The target is a ferredoxin from Parafrankia, with the sequence: MPFVITSACIDVKDGACLGGGCPADCIYEGNRKMYINPDECTECGACAVACPVGAAMIDEMVPDEEQDFIKSEELFFSEVLPGRDEPLGEPGGAAEVGKINADSEFVAAYKK

The starting nanobody, numbered sequentially rather than by an antibody scheme, is: QVQLQESGGGSVQAGGSLRLSCVASGSLSSKVWYDWYRQAPGKQRELVAGISSSGLAFYGDFVKGRFTISRDNAKNTVYLQMDSLKPEDTAVYYCAAMDLRRRAKHGEYWGHGTQVTVSS

Computed backbone of the complex, before any changes:
Amino acid sequence: MPFVITSACIDVKDGACLGGGCPADCIYEGNRKMYINPDECTECGACAVACPVGAAMIDEMVPDEEQDFIKSEELFFSEVLPGRDEPLGEPGGAAEVGKINADSEFVAAYKK
Amino acid sequence: QVQLQESGGGSVQAGGSLRLSCVASGSLSSKVWYDWYRQAPGKQRELVAGISSSGLAFYGDFVKGRFTISRDNAKNTVYLQMDSLKPEDTAVYYCAAMDLRRRAKHGEYWGHGTQVTVSS
């Protein structure tokens, strides 16, 4: 059960989750939100402890109104994002990738 | 078990319209994300449109306003209205559903596909 970053992160991107010691380095920065790669996540929970706005949570704890973020996180890595020629897939670490100047289509259209 | 069945495919001349339907049977929760994909022979499958559990619709770049996704939650049905069809839209169209209350990323269901053929 991977962790998911939900709506509270949108247009906030505090970044404390990056300092939490994610063992897979699987937290990627988009334009509006941080994204956890569900295929890389080891379920350690450090991101949830670090997040000051409570945006990061395990899949099981995602409230009904936030459930679409489960799919949105998946799409960020599986679909071709604006400005790229192929999906991100499993890059193997966010530090080597840097900021991704895009969002999933769901997040890009999300109204706070 | 959940099963998806597409319908509404067929042959049409360029500039024409078709409406695809996908009916989901079985037990689905109230939080389902639907997608339409298509695959032409020798090409990779590509996302046509998606509709979130809250009703937010989005489209692949090639759609450019020609297609509209919608859903009827009471009937567990998702629709794809396809207008201004072009020969390059010829493909098998697949309905997919993700029950978001499942805890694994592999909780997707796929239909068998419906053929759409657009002749010039």

All structures and outcomes here are computed, and none has been tested experimentally.

In the S53N/S54K/L56I variant, the predicted interaction with the target is weakened. In the starting CDR2, Ser53 and Ser54 hydrogen-bond to the target's Asp68 through both backbone and side chain, while Leu56 rests against its Phe106. The variant has no reliable docked position, and the loss cannot be assigned to any one change. The starting design remains the incumbent.

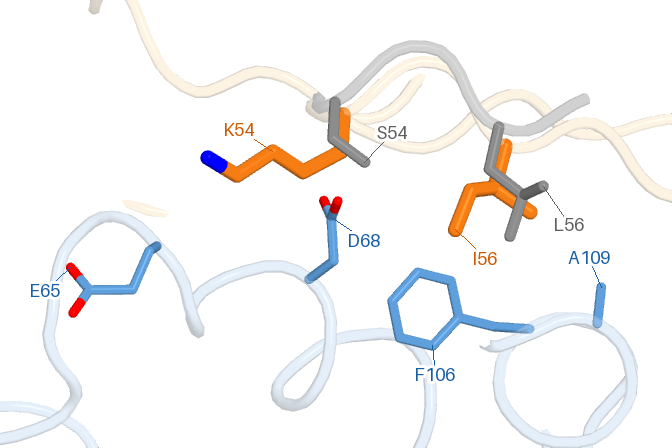
S54K and L56I near the target's Asp68 and Phe106, with old side chains gray, new ones orange and target residues blue. Here and below, any dashes link polar atoms that lie close in one sampled model; a bond that most other predictions lack is treated as absent in the text.

The model suggests that F58K hinders recognition of the target. Phe58 of CDR2 lies against the target's Glu105. Lysine could in principle pair with that acid, but no dependable complex emerges, so the ring's broad nonpolar face may matter more than an added charge.

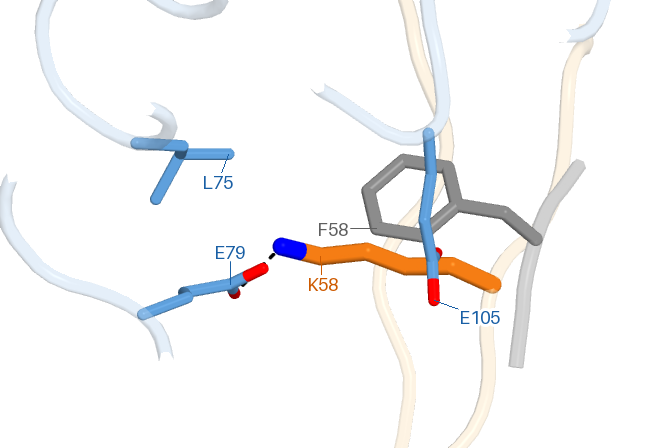
F58K with the target's Leu75, Glu79 and Glu105.

After K31R, predicted binding moves neither up nor down relative to the incumbent. Lys31 of CDR1 leans on the target's Asp64, and arginine keeps that contact while adding a hydrogen bond to its backbone. Either long, basic side chain appears to serve, and the change is not retained.

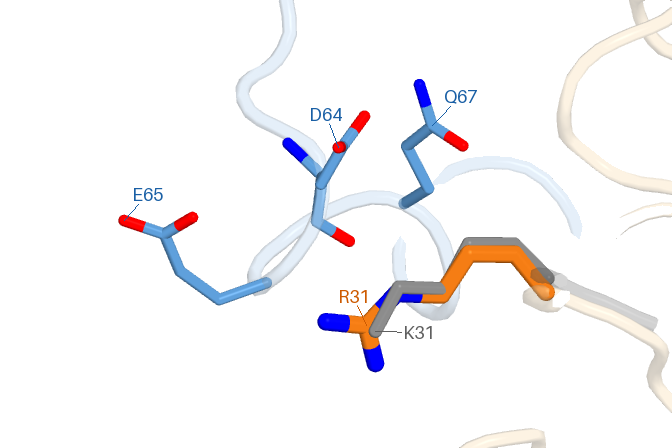
K31R beside the target's Asp64, Glu65 and Gln67.

If the binder undergoes D35Y, its complex is expected to form less readily. Asp35 of CDR1 makes a salt bridge with the target's Lys71. Tyrosine removes the charge and adds a bulky ring, either of which could explain why the model no longer places the binder with confidence.

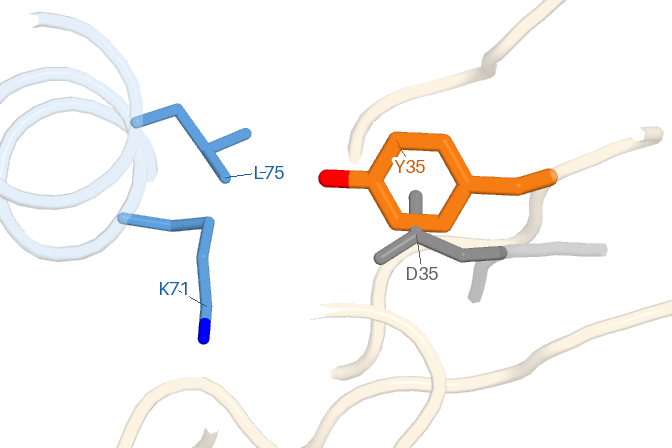
D35Y with the target's Lys71 and Leu75.

The A104R variant should, by prediction, bind the target more tightly than the incumbent. Ala104 of CDR3 has no lasting contact, whereas arginine reaches the target's Pro38 and forms a salt bridge with its Asp39. The binder's Phe58 also gains contact with the target's Leu75. A long cationic side chain plausibly exploits acidic surface beyond alanine's reach, and this variant becomes the incumbent.

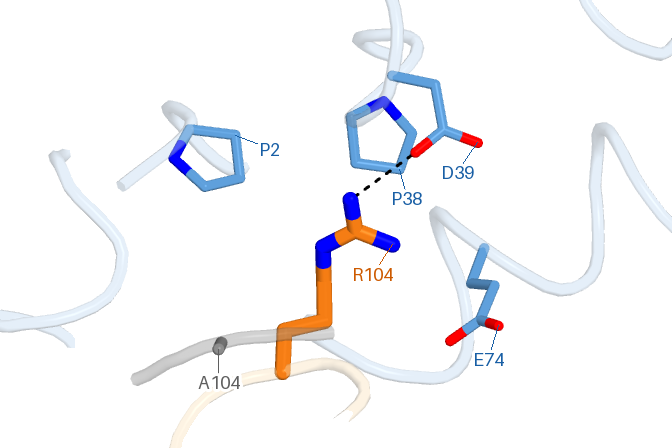
A104R among the target's Pro2, Pro38, Asp39 and Glu74.

Following K31R/S52G/R101K, the modelled complex is more stable. Arg31 still lies against the target's Asp64, and Lys101 of CDR3 preserves the salt bridge that arginine made to the same residue. In CDR2, Ser52 hydrogen-bonds to the target's Asp68 and touches its Phe106, whereas glycine only grazes Asp68. The binder's Asp35 also loses its bridge to the target's Lys71. These contacts do not explain the gain, but all three changes pass into the new incumbent.

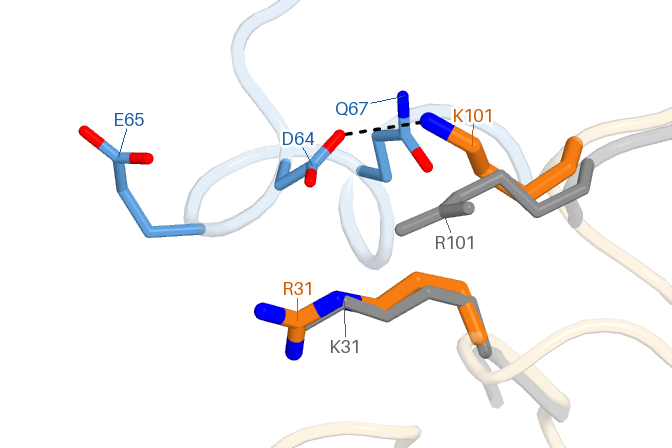
K31R and R101K near the target's Asp64, Glu65 and Gln67.

In the L56Y/F58Y/R104Q variant, the predicted interaction is greatly weakened. The incumbent's Leu56 and Phe58 together cover the target's Leu75, Glu105, Phe106, Ala109 and Tyr110, and its Arg104 pairs with the target's Asp39 and Glu74. The tyrosines add bulk and hydroxyls at a largely nonpolar patch, while glutamine cannot form salt bridges. Any of these could account for the absence of a well-defined complex.

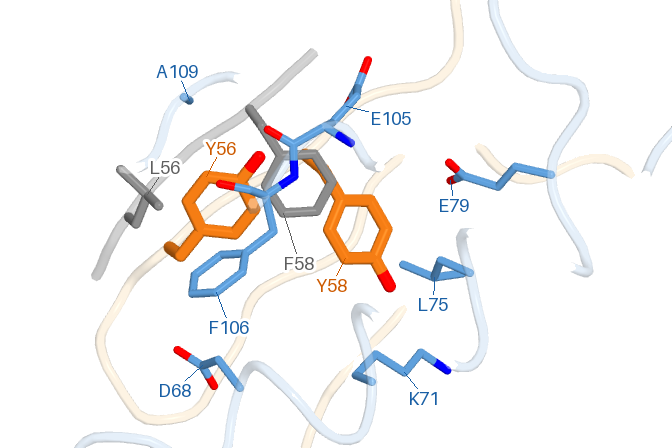
L56Y and F58Y with the target's Leu75, Glu105, Phe106 and Ala109.

The model suggests that H106E severely hinders recognition. His106 of CDR3 has no persistent contact with the target, yet the glutamate variant cannot be docked reliably. Contacts offer no explanation, although extra negative charge near an acidic protein, or an altered loop conformation, might be responsible.

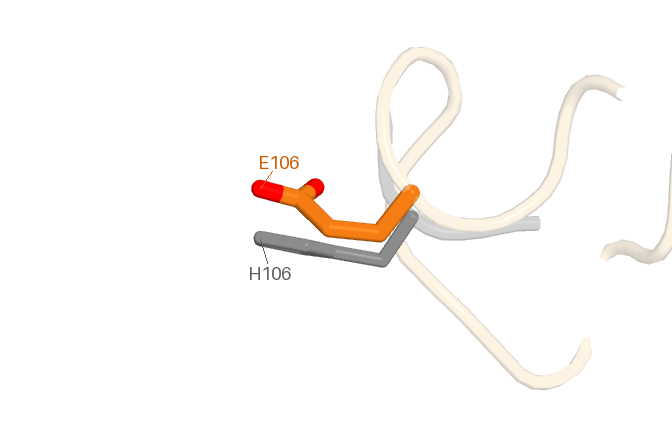
H106E laid onto the incumbent's pose, with no target residue close enough to draw.

After R31K/D35K/S53R, computed binding moves sharply downward, and the binder's placement becomes uncertain. The return to Lys31, beside the target's Asp64, was harmless in the starting background and is the least likely cause. Lys35 would bring a like charge toward the target's Lys71, and Arg53 replaces a small hydrogen-bonding partner of its Asp68 with a much longer one. Both are plausible causes, but neither is isolated.

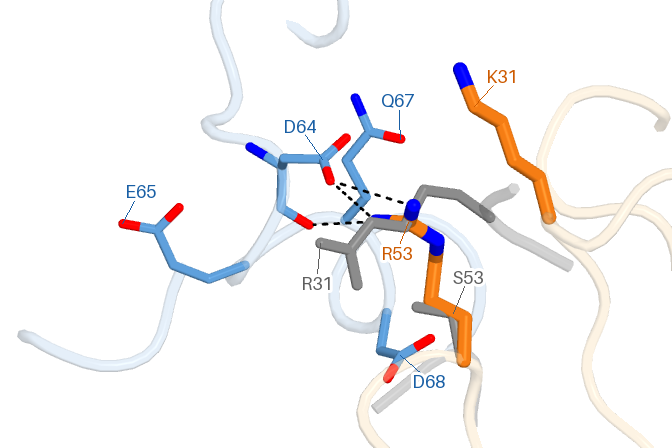
S53R and R31K near the target's Asp64, Glu65 and Asp68.

If the binder undergoes W33D/R103W/R104W, its complex is predicted to form far less readily. Trp33 of CDR1 spans the target's Asp68, Lys71, Ser72, Leu75 and Phe106, a surface that a small aspartate could hardly cover. In CDR3, the tryptophans replace Arg103, which touches the target's Met1, and Arg104, which bridges to its Asp39 and Glu74. No credible arrangement results, and the individual contributions are unknown.

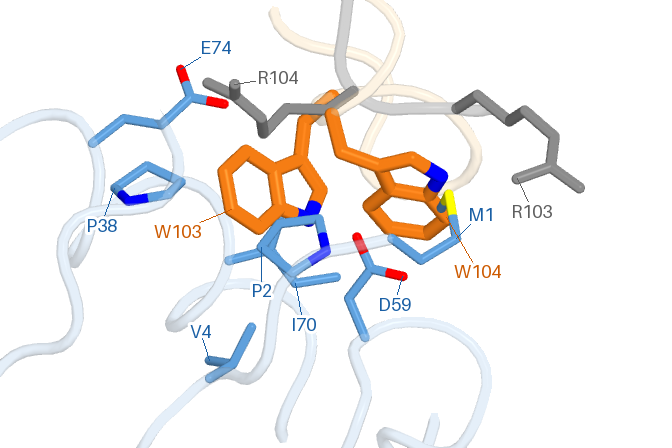
R103W and R104W laid onto the incumbent's pose, near the target's Met1, Pro38, Asp59 and Glu74.

The S54D variant is expected to bind more tightly than the incumbent. Ser54 of CDR2 hydrogen-bonds to the target's Asp68, and aspartate gives up those bonds while placing a like charge nearby. The local contacts would argue for the opposite result and leave the gain unexplained. The neighbouring Ser53 still holds Asp68, and the variant becomes the incumbent.

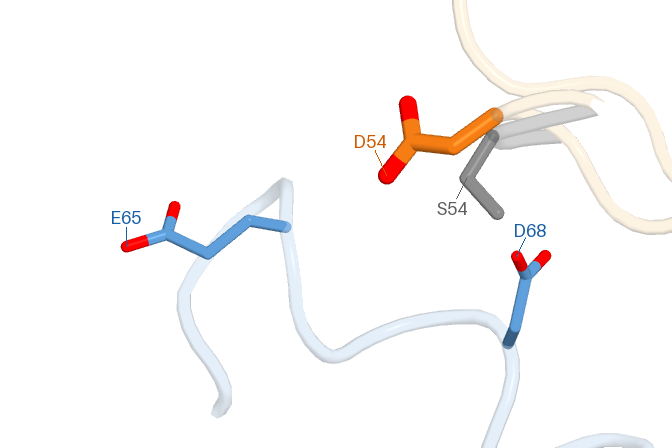
S54D beside the target's Glu65 and Asp68.

Following G52K, the modelled complex is much less stable and has no settled geometry. The binder's Gly52 sits just at the edge of contact with the target's Asp68 and Phe106. Lysine might complement the acid, but a site that accommodates glycine or serine probably lacks room for so long a side chain.

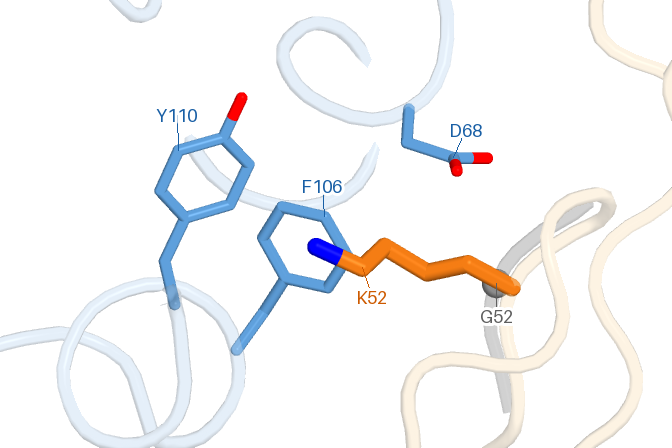
G52K laid onto the incumbent's pose, with the target's Asp68, Phe106 and Tyr110.

In the L56N variant, the predicted interaction is substantially weakened. Leu56 of CDR2 nestles against the target's Phe106, Ala109 and Tyr110, whereas asparagine retains only a marginal contact with Phe106. Because the two side chains are similar in size, this single change points to a need for nonpolar character against the target's helix.

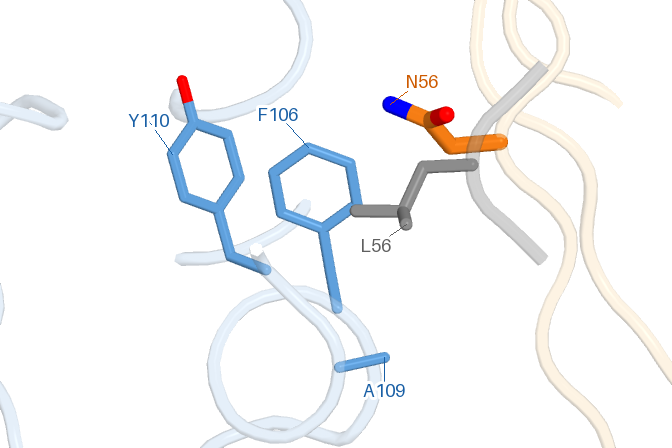
L56N with the target's Phe106, Ala109 and Tyr110.

The model suggests that G52H/S53N/M98Y strongly hinders recognition. Histidine enlarges the binder's position 52, asparagine replaces the serine that hydrogen-bonds to the target's Asp68, and tyrosine puts a rigid ring where the flexible Met98 of CDR3 lies along the target's Lys71. Crowding is a reasonable inference, but the variant yields no trustworthy structure in which to locate it.

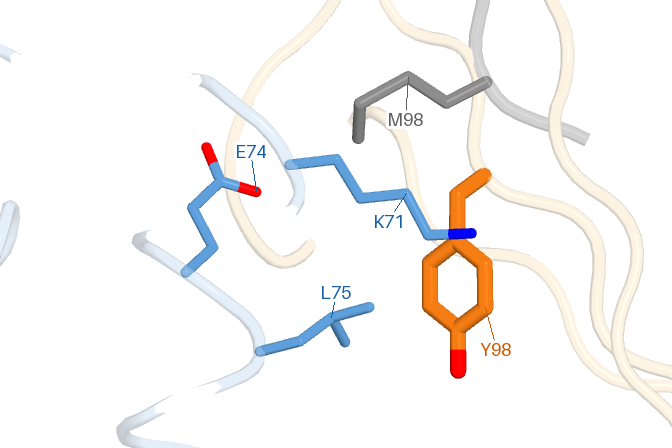
M98Y with the target's Lys71, Glu74 and Leu75.

After G52S/R104A/K105R, computed binding moves steeply downward. In the incumbent, Arg104 now touches the target's Met1 and bridges to its Asp59, and alanine loses both contacts. Ser52 regains contact with the target's Asp68 and Phe106, while the binder's position 105 stays disengaged with either side chain. Elsewhere, the binder's Arg31 and Asp35 gain salt bridges to Asp64 and Lys71 respectively, but its Trp33 loses the target's Ser72 and its Leu56 loses Tyr110. Removal of Arg104 is a likely contributor, given its earlier benefit alone, although the changes are not separated here.

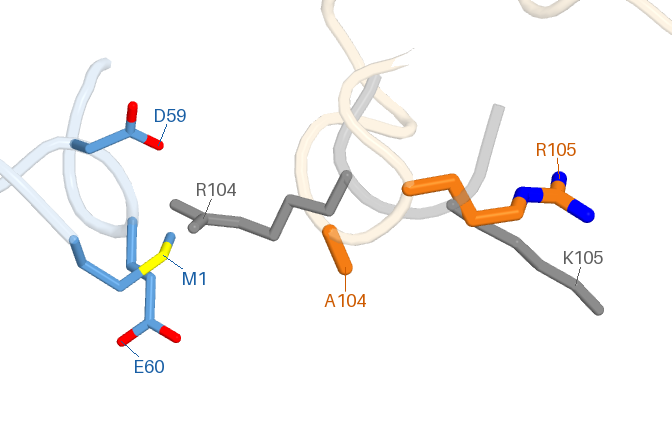
K105R and R104A near the target's Met1, Asp59 and Glu60.

If the binder undergoes L100A, its complex is expected to form much less readily. Leu100 of CDR3 lies across the target's Gln67 and Asp68, and with alanine the model finds no consistent docking. Even polar helical residues offer aliphatic surface, which a methyl group is probably too short to cover.

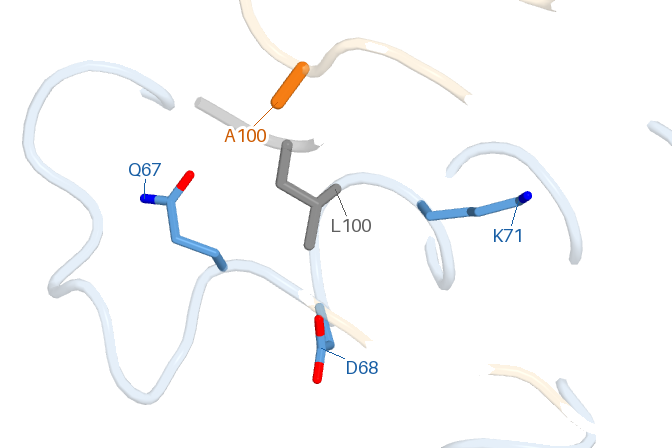
L100A with the target's Gln67, Asp68 and Lys71.

The best design overall carries K31R/S52G/S54D/R101K/A104R. It is predicted to bind far better than the starting nanobody, although its interface is modelled with only moderate confidence.

Its sequence is: QVQLQESGGGSVQAGGSLRLSCVASGSLSSRVWYDWYRQAPGKQRELVAGIGSDGLAFYGDFVKGRFTISRDNAKNTVYLQMDSLKPEDTAVYYCAAMDLKRRRKHGEYWGHGTQVTVSS

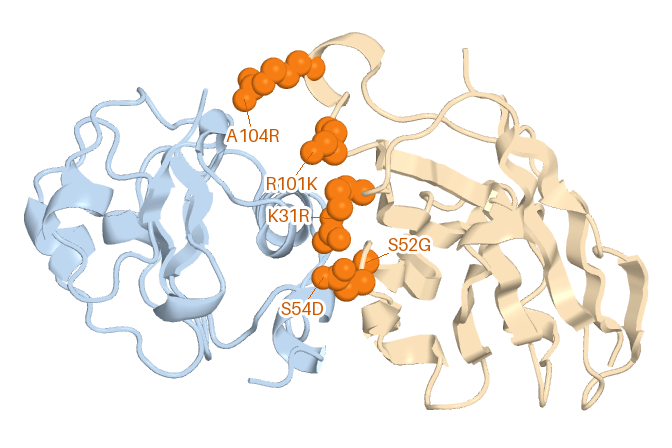
The whole final complex, with the target pale blue, the binder pale orange and side chains that differ from the start shown as orange spheres.

The predictions favor a binder with a nonpolar core flanked by basic residues. In that core, Trp33 covers the target's helical surface from Asp68 to Leu75, and joins Leu56 and Phe58 around its Phe106. Leu100 and Met98 lie against the target's Gln67, Asp68 and Lys71. Single changes support keeping nonpolar bulk at binder positions 56, 58 and 100, whereas the case for Trp33, Met98 and the hydrogen-bonding Ser53 rests on contacts and combined changes.

At the rim, the predictions favor long basic side chains: lysine or arginine at binder positions 31 and 101, facing the target's Asp64, and arginine at 104, whose acidic partner varies between models and ends as Asp59, shared with Arg103. The target's Lys71 pairs with the binder's Glu108. Position 52 appears to need a very small residue, and aspartate is preferred to serine at 54 for reasons the contacts do not reveal. The changes to avoid are shortening or polarizing the core side chains, adding bulk at 35 or 52, and placing glutamate at 106. Positive charge is no general remedy on this acidic target, since lysine at either 52 or 58 lowers predicted binding.